The target is Universal stress protein F from Alphaproteobacteria.

Target sequence: MYKCVLLPLDLNESSTWEKALTAARDICQSSDGTLHVMTVLPDYGMTIVGQYFPEGAEGDALEAALAELKKITAAHVGTEVALEHIVVQGTIHDQILAAAERIDTDLIVMAARRPGFADFLLGDTAYKVVRRYSHSVMIVRA

Starting nanobody, numbered sequentially along the chain: DVQLQASGGGSVQAGGSLRLSCVASQNDVSFFGMGWYRQVPGSQRERVALIIYSQIKYAGSVEGRFTISRDNAKNSIYLQMNNLKPEDSAVYYCRAESRDSYWGQGTQVTVSS

Co-folded model of the target and the binder:
């Protein structure tokens, strides 16, 4: 069954991930799997940031994102599920796929926002992941 | 284009208080972080206070005296500055973080002894 589950979260919108987190937790409980919760921060372009801003601003964002992931999982995931946290920078779908390959993921669980005026379309990130990932993807609609 | 409007600066005696406000003109951009920086002439901007998601950080020199808060409904952040000292005199800038970084116009804070 699923032993290595990857769950990317958008930390800006709590309503987008609560259902997906619950689903991923329950799958890992059922299969005795490890839940990897991840988030992707924007890549700011080091040259511009380095010219005008104090050192450490990017590091503070990474540290805060990790702390936020740990806070969310402490609140929503019990101690019975093996849990890992991943924070990376870059293009969202590329980093999800790279993380999945790196940790040998067998299921990606993704939250999907309500579709726009085309109710059946996947969001851009989910579409790109589903198209390129060679194992199972579960889309959890809010 | 996102614009940040900072206000609330002014002159105050040492020991006094001021409250800075920063309002972001919202477009399609979601900010994961916002904060306050300050700069005296001839120096680099230094971080004063930062909110990233639910995490708050202060510079050691202002901890216990300054309080940052965020109102997501108004797309705003605030800096309550208490027990002001002459060394707090600076131009204060707000900053917002998303895919890009945005700076507001500065607002002058002057603390007289």
């Amino acid at each position: 069954m699923y032993k290595c589950v990857l769950l990317p979260l958008d930390l800006n919108e709590s309503s987008t991930w609560e259902k997906a987190l619950t689903a991923a937790r329950d799958i890992c409980q059922s299969s005795d799997g490890t839940l990897h919760v991840m988030t992707v921060l924007p890549d700011y372009g080091m040259t511009i940031v380095g010219q005008y801003f104090p050192e450490g601003a990017e590091g503070d964002a990474l540290e805060a994102a990790l702390a936020e992931l740990k806070k969310i999982t402490a609140a929503h995931v019990g101690t019975e599920v093996a849990l890992e946290h991943i924070v990376v920078q870059g293009t969202i779908h590329d980093q999800i796929l790279a993380a999945a390959e790196r940790i040998d993921t067998d299921l990606i669980v993704m939250a999907a926002r309500r579709p726009g005026f085309a109710d059946f379309l996947l969001g851009d990130t989910a579409y790109k992941v589903v198209r390129r990932y060679s194992h199972s993807v579960m889309i959890v609609r809010a | 284009d996102v614009q940040l409007q900072a206000s609330g600066g002014g002159s105050v005696q040492a020991g006094g208080s001021l409250r800075l406000s920063c309002v972001a003109s919202q477009n399609d951009v979601s900010f994961f972080g916002m904060g306050w920086y300050r700069q005296v002439p001839g120096s680099q901007r230094e971080r004063v206070a930062l909110i990233i998601y639910s995490q708050i950080k202060y510079a050691g020199s202002v901890e216990g005296r300054f309080t940052i808060s965020r109102d997501n409904a108004k797309n705003s952040i605030y800096l309550q500055m208490n027990n002001l000292k002459p060394e707090d005199s600076a131009v204060y800038y707000c900053r917002a973080e998303s895919r890009d970084s945005y700076w507001g116009q500065g607002t002058q804070v002057t603390v007289s002894s």

All structures and binding effects here are computed rather than measured, and would need confirming at the bench.

## Trial 1: R95W+S101V

With R95W+S101V, the nanobody is predicted to be a looser partner for the target. In the starting CDR3, R95 only grazes target F53 and S101 has no stable contact. The variant cannot be placed reliably on the target, so contacts don't explain the loss. The starting design stays.

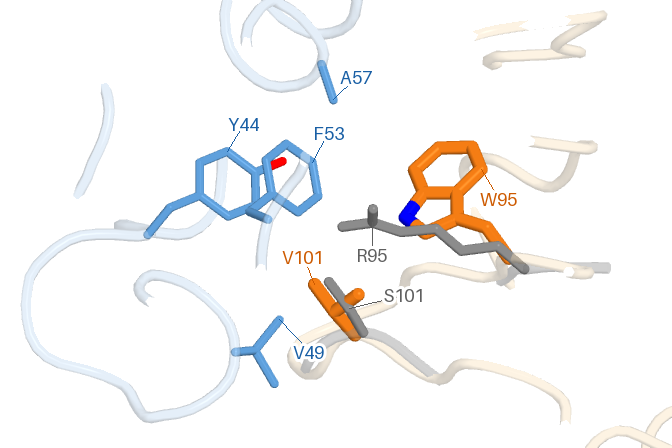
R95W+S101V near target Y44, V49, F53 and A57, with old side chains gray, new ones orange and target residues blue. Dashes in these pictures mark polar contacts in a single prediction; the text follows the consensus of the predictions, so the two can differ.

## Trial 2: E97M+D100H

In the E97M+D100H variant, predicted recognition of the target improves. Both new CDR3 residues brush target Y44, and M97 also reaches target A61. Elsewhere, binder S30 gains a hydrogen bond to target N12, and binder F32 meets target L41. Shedding two negative charges may suit this acidic site, though neither change is tested alone. Both carry forward.

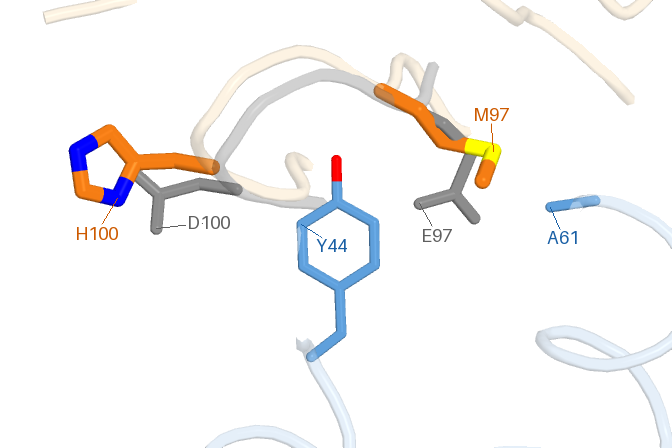
E97M+D100H beside target Y44 and A61.

## Trial 3: S98G

S98G probably improves binding, going by the prediction. This CDR3 position hydrogen-bonds to target Y44 through its backbone both before and after, so the contacts offer no explanation. Glycine may simply let the loop sit with less strain. The change is kept.

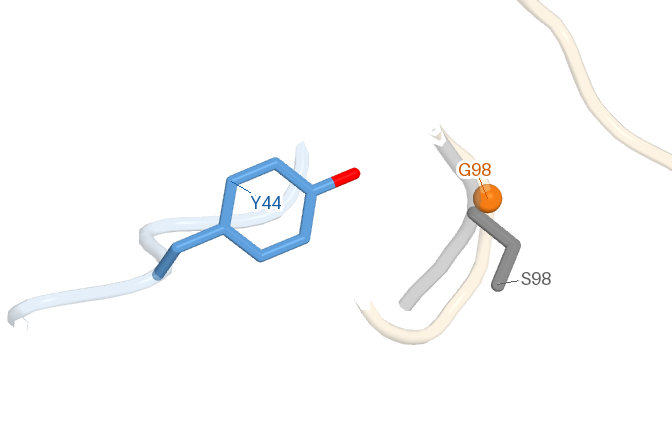
S98G next to target Y44.

## Trial 4: I52F

For I52F, predicted affinity falls relative to the best design so far. In CDR2, I52 rests on A61 and A64 of the target helix. Phenylalanine adds target D60, but binder L50 loses that same residue and binder Y37 loses target A57. The ring may be too bulky to let its neighbors settle, and I52 stays.

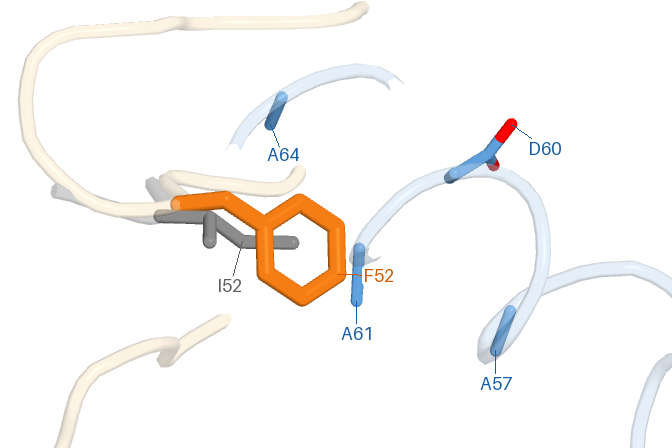
I52F against target A57, D60, A61 and A64.

## Trial 5: G98L+R99F

For G98L+R99F, the computed verdict is strongly detrimental. Beforehand, the binder's G98 backbone bonds to target Y44, while R99 skims target P42 and Y44. No dependable bound structure emerges for the variant, so crowding of the loop is only a guess. Both changes are dropped.

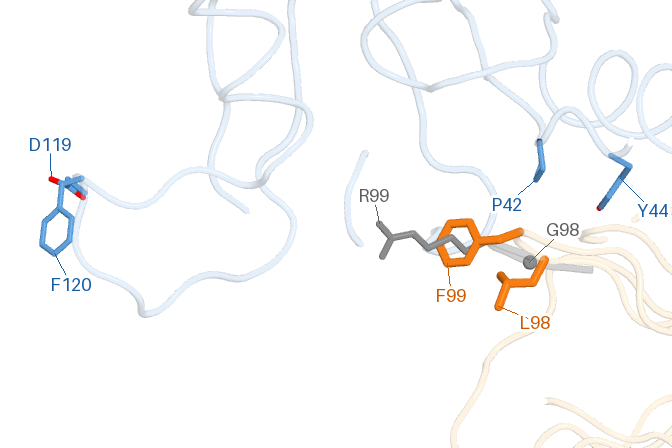
G98L+R99F with target P42, Y44, D119 and F120.

## Trial 6: L50H+S54N

With L50H+S54N, the modelled interface binds worse. Histidine keeps leucine's contact with target D60. Binder S54, however, hydrogen-bonds to target E68 and K71, and asparagine hardly reaches either. Losing those CDR2 bonds is the likelier cause, and the pair is discarded.

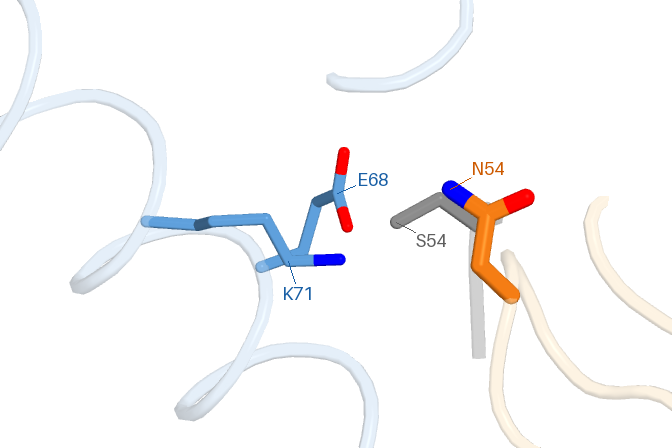
S54N beside target E68 and K71.

## Trial 7: R95F+R99E

Build in R95F+R99E, and the target is expected to find a much tighter partner. Binder R95 makes only glancing contacts, whereas F95 lies against target F53 and P54. Binder M97 and S101 also engage that phenylalanine, and binder K57 gains a salt bridge to target D60. Position 99 stays peripheral, so the new hydrophobic packing is the more plausible source, although it isn't isolated. Both changes carry forward.

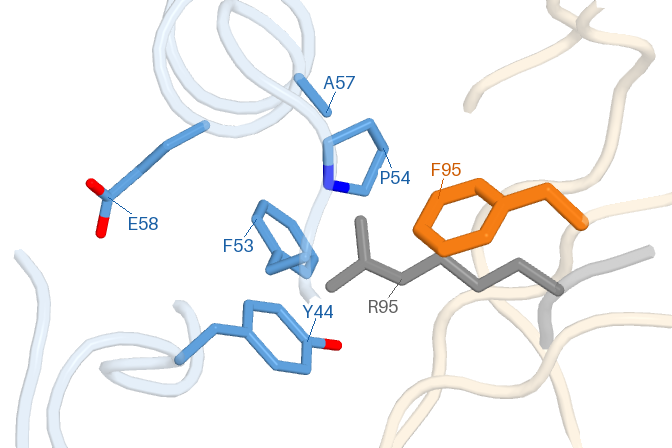
R95F among target Y44, F53, P54, A57 and E58.

## Trial 8: S101D

In the S101D variant, predicted recognition is poorer than in the best design so far. Serine sits against target Y44 and F53, and aspartate holds only F53. A charge beside these rings probably gives up water without finding a partner in return. Serine stays.

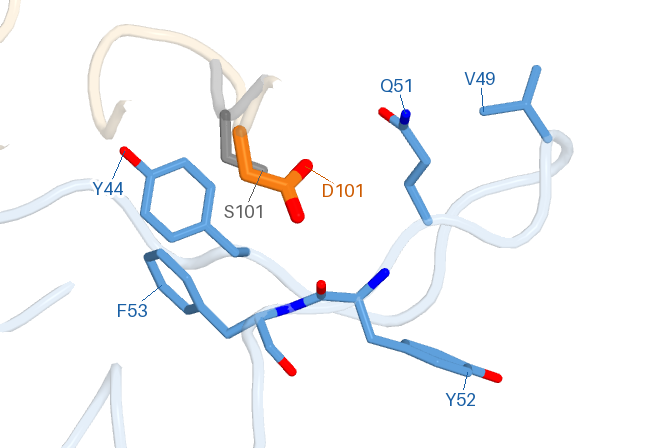
S101D near target Y44, V49, Q51, Y52 and F53.

## Trial 9: F32Q+S101F

F32Q+S101F is predicted to improve binding. Binder F101 keeps serine's contacts with target Y44 and F53 and adds P54 and A57, covering more nonpolar surface. In CDR1, Q32 gives up target L41, keeps P42 and hydrogen-bonds to Y44, which loses its bond to binder G98. Framework R45 also gains a backbone hydrogen bond to target Y52. Either change could be responsible, and both are kept.

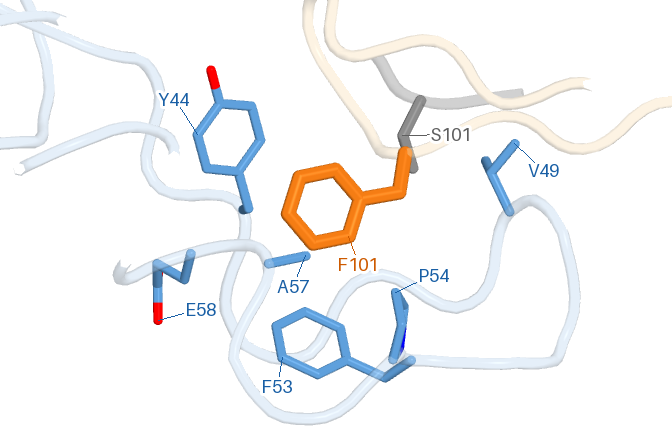
S101F with target Y44, V49, F53, P54, A57 and E58.

## Trial 10: Q32W+I52Y

For Q32W+I52Y, computed affinity falls sharply. Tryptophan loses glutamine's hold on target P42 and Y44 and finds nothing lasting instead. Binder Y52 hydrogen-bonds to target Y44 but lets go of D60. Both side chains may be too large for their places, and neither is kept.

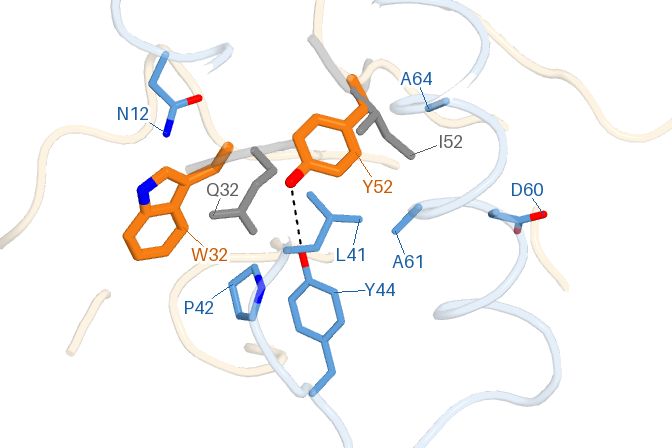
Q32W+I52Y around target P42, Y44, D60, A61 and A64.

## Trial 11: L50N+I52R

The prediction for L50N+I52R comes out heavily detrimental. Binder N50 replaces packing against target D60 with a hydrogen bond, while R52 touches target A61 and A64 but loses D60. Arginine forms no salt bridge despite the nearby acids, which suggests this stretch of helix prefers nonpolar cover. The pair is rejected.

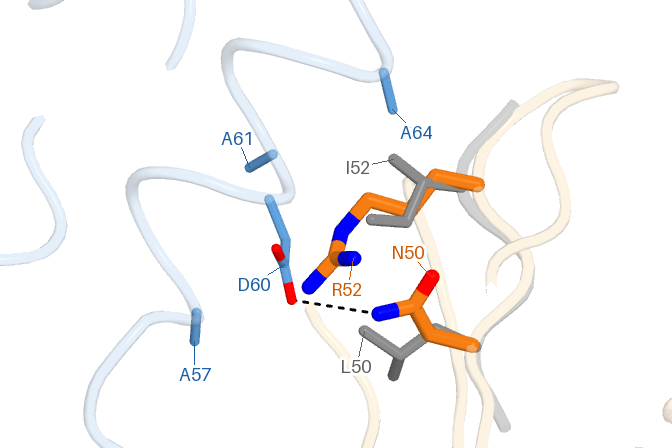
L50N+I52R facing target A57, D60, A61 and A64.

## Trial 12: I52M+H100I

The I52M+H100I interface is expected to bind worse. Methionine keeps target A61 and A64, but both it and binder L50 come away from target D60. In CDR3, H100 leans on target T47 and V49, whereas isoleucine only brushes that loop. Either loss of packing could matter, and neither change stays.

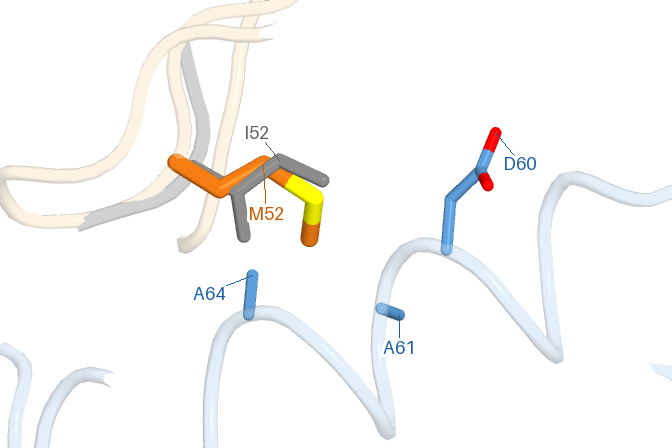
I52M over target D60, A61 and A64.

## Trial 13: S54K+G98T

Adding S54K+G98T makes the nanobody a far looser partner in the prediction. Lysine lies against target E68, but serine's hydrogen bonds to E68 and K71 vanish, and the opposite charge apparently doesn't compensate. Threonine, like glycine, only skims target P42 and Y44, though it may restrict the loop. Both are dropped.

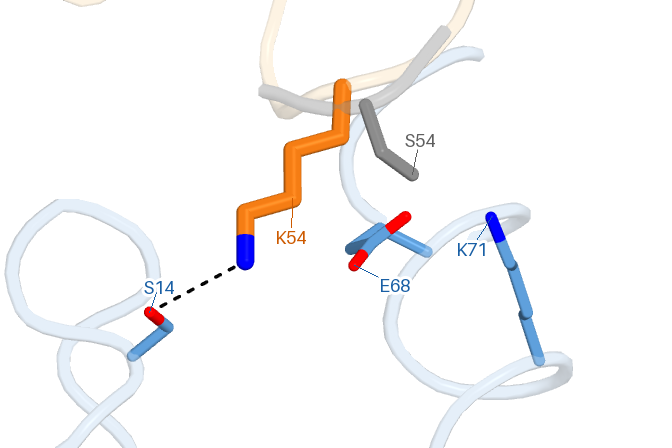
S54K near target S14, E68 and K71.

## Trial 14: I52L+F101L

In the I52L+F101L variant, modelled recognition is much poorer. Binder L52 loses target A61, while L101 picks up target I48 but gives up P54 and A57. Both positions remain hydrophobic, so shape and reach seem to matter too. The best design so far is unchanged.

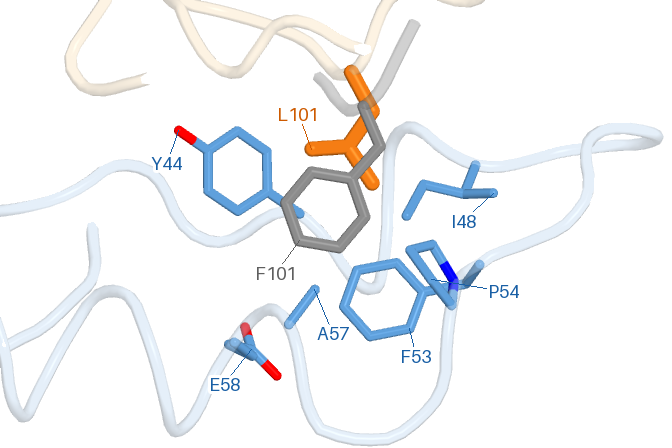
F101L among target Y44, I48, F53, P54, A57 and E58.

## Trial 15: Q32F+Q55L

Q32F+Q55L is expected to impair binding. Phenylalanine touches target P42 and Y44 without glutamine's hydrogen bond. In CDR2, leucine cannot make the bond from Q55 to target E68, and neighboring binder S54 loses its bond to target K71. That thinner polar network is a plausible cause. Both glutamines stay.

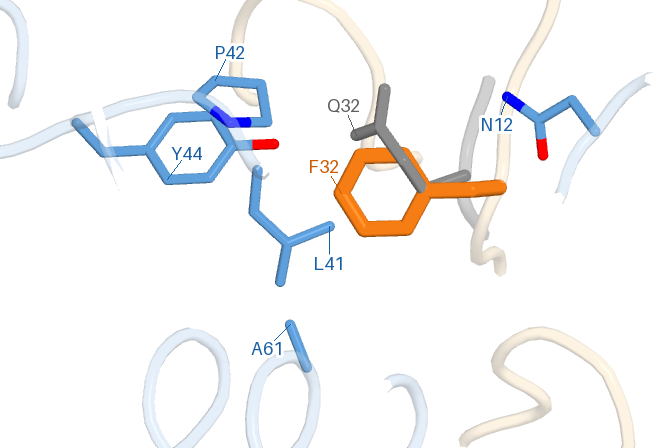
Q32F with target N12, L41, P42, Y44 and A61.

## Trial 16: F31N+S54M

For F31N+S54M, predicted affinity drops steeply. In CDR1, N31 contacts target N12 more fully than phenylalanine does. Methionine, though, forfeits serine's hydrogen bonds to target E68 and K71, as asparagine and lysine do, which points to position 54 as the likely problem. Neither change is retained.

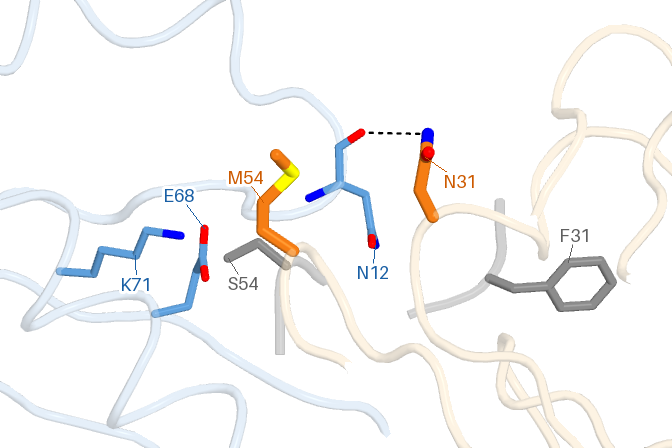
F31N+S54M beside target N12, E68 and K71.

## Trial 17: Q32F+Y53F

For Q32F+Y53F, the computed verdict is essentially neutral. The binder's new ring at 53 keeps target L11, L41, A65 and E68 and adds A64, so the tyrosine hydroxyl looks dispensable. Binder F32 loses the hydrogen bond to target Y44 but gains target L41, and binder G98 recovers its own bond to Y44. This apparently even trade also hints that Q55L drives the loss in trial 15. The best design so far stays.

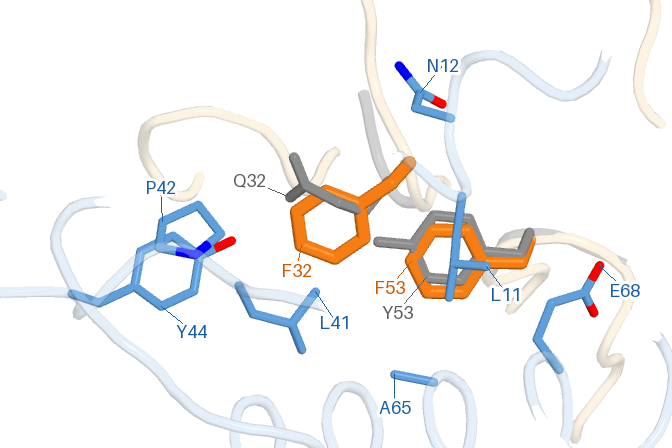
Q32F+Y53F amid target L11, L41, P42, Y44, A65 and E68.

## Trial 18: F31W+Y53L

With F31W+Y53L, the interface is predicted to bind far worse. Binder position 31 hardly meets target N12 with either ring. Leucine at 53 loses target L41, and binder S54 loses its backbone bond to target E68, so an aromatic ring may be what seats this part of CDR2. The pair is dropped.

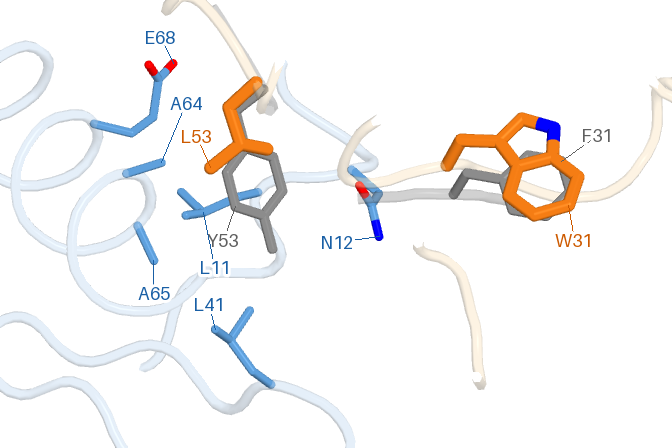
F31W+Y53L near target L11, N12, L41, A64, A65 and E68.

## The resulting design

The best design overall comes from trial 9. It carries F32Q+R95F+E97M+S98G+R99E+D100H+S101F and is predicted to bind far better than the start.

Final sequence: DVQLQASGGGSVQAGGSLRLSCVASQNDVSFQGMGWYRQVPGSQRERVALIIYSQIKYAGSVEGRFTISRDNAKNSIYLQMNNLKPEDSAVYYCFAMGEHFYWGQGTQVTVSS

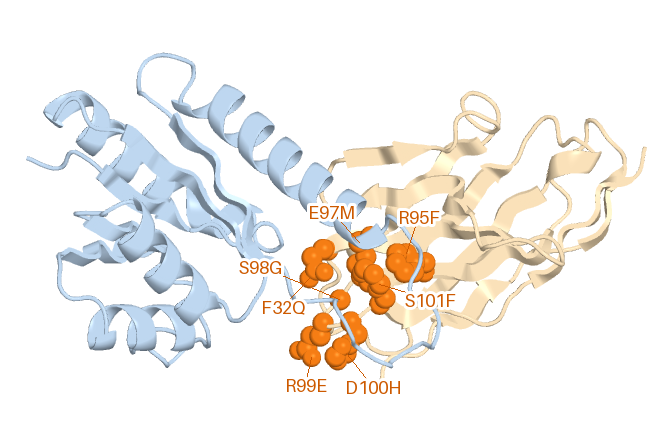
The whole final complex, with the target pale blue, the binder pale orange and side chains that differ from the start as orange spheres.

Along the target helix, the predictions favor a closely fitted CDR2. That means aliphatic L50 and I52, an aromatic ring at 53, and small S54 with polar Q55 to hydrogen-bond to target E68, the serine also reaching target K71. Binder R47 and K57 supply salt bridges to target D60, and K57 another to target E63.

Around target Y44, F53, P54 and A57, they favor a nonpolar CDR3 face of F95, M97 and F101, with glycine at 98 and framework Y37 and W103 alongside. Binder H100 covers target T47 and V49, and binder position 32 appears to accept glutamine or phenylalanine.

They argue against phenylalanine at binder position 52 and aspartate at 101. Less directly, since the evidence comes from paired changes, they also discourage the other replacements tried for I52, longer side chains at 54 or 98, and leucine at 53, 55 or 101.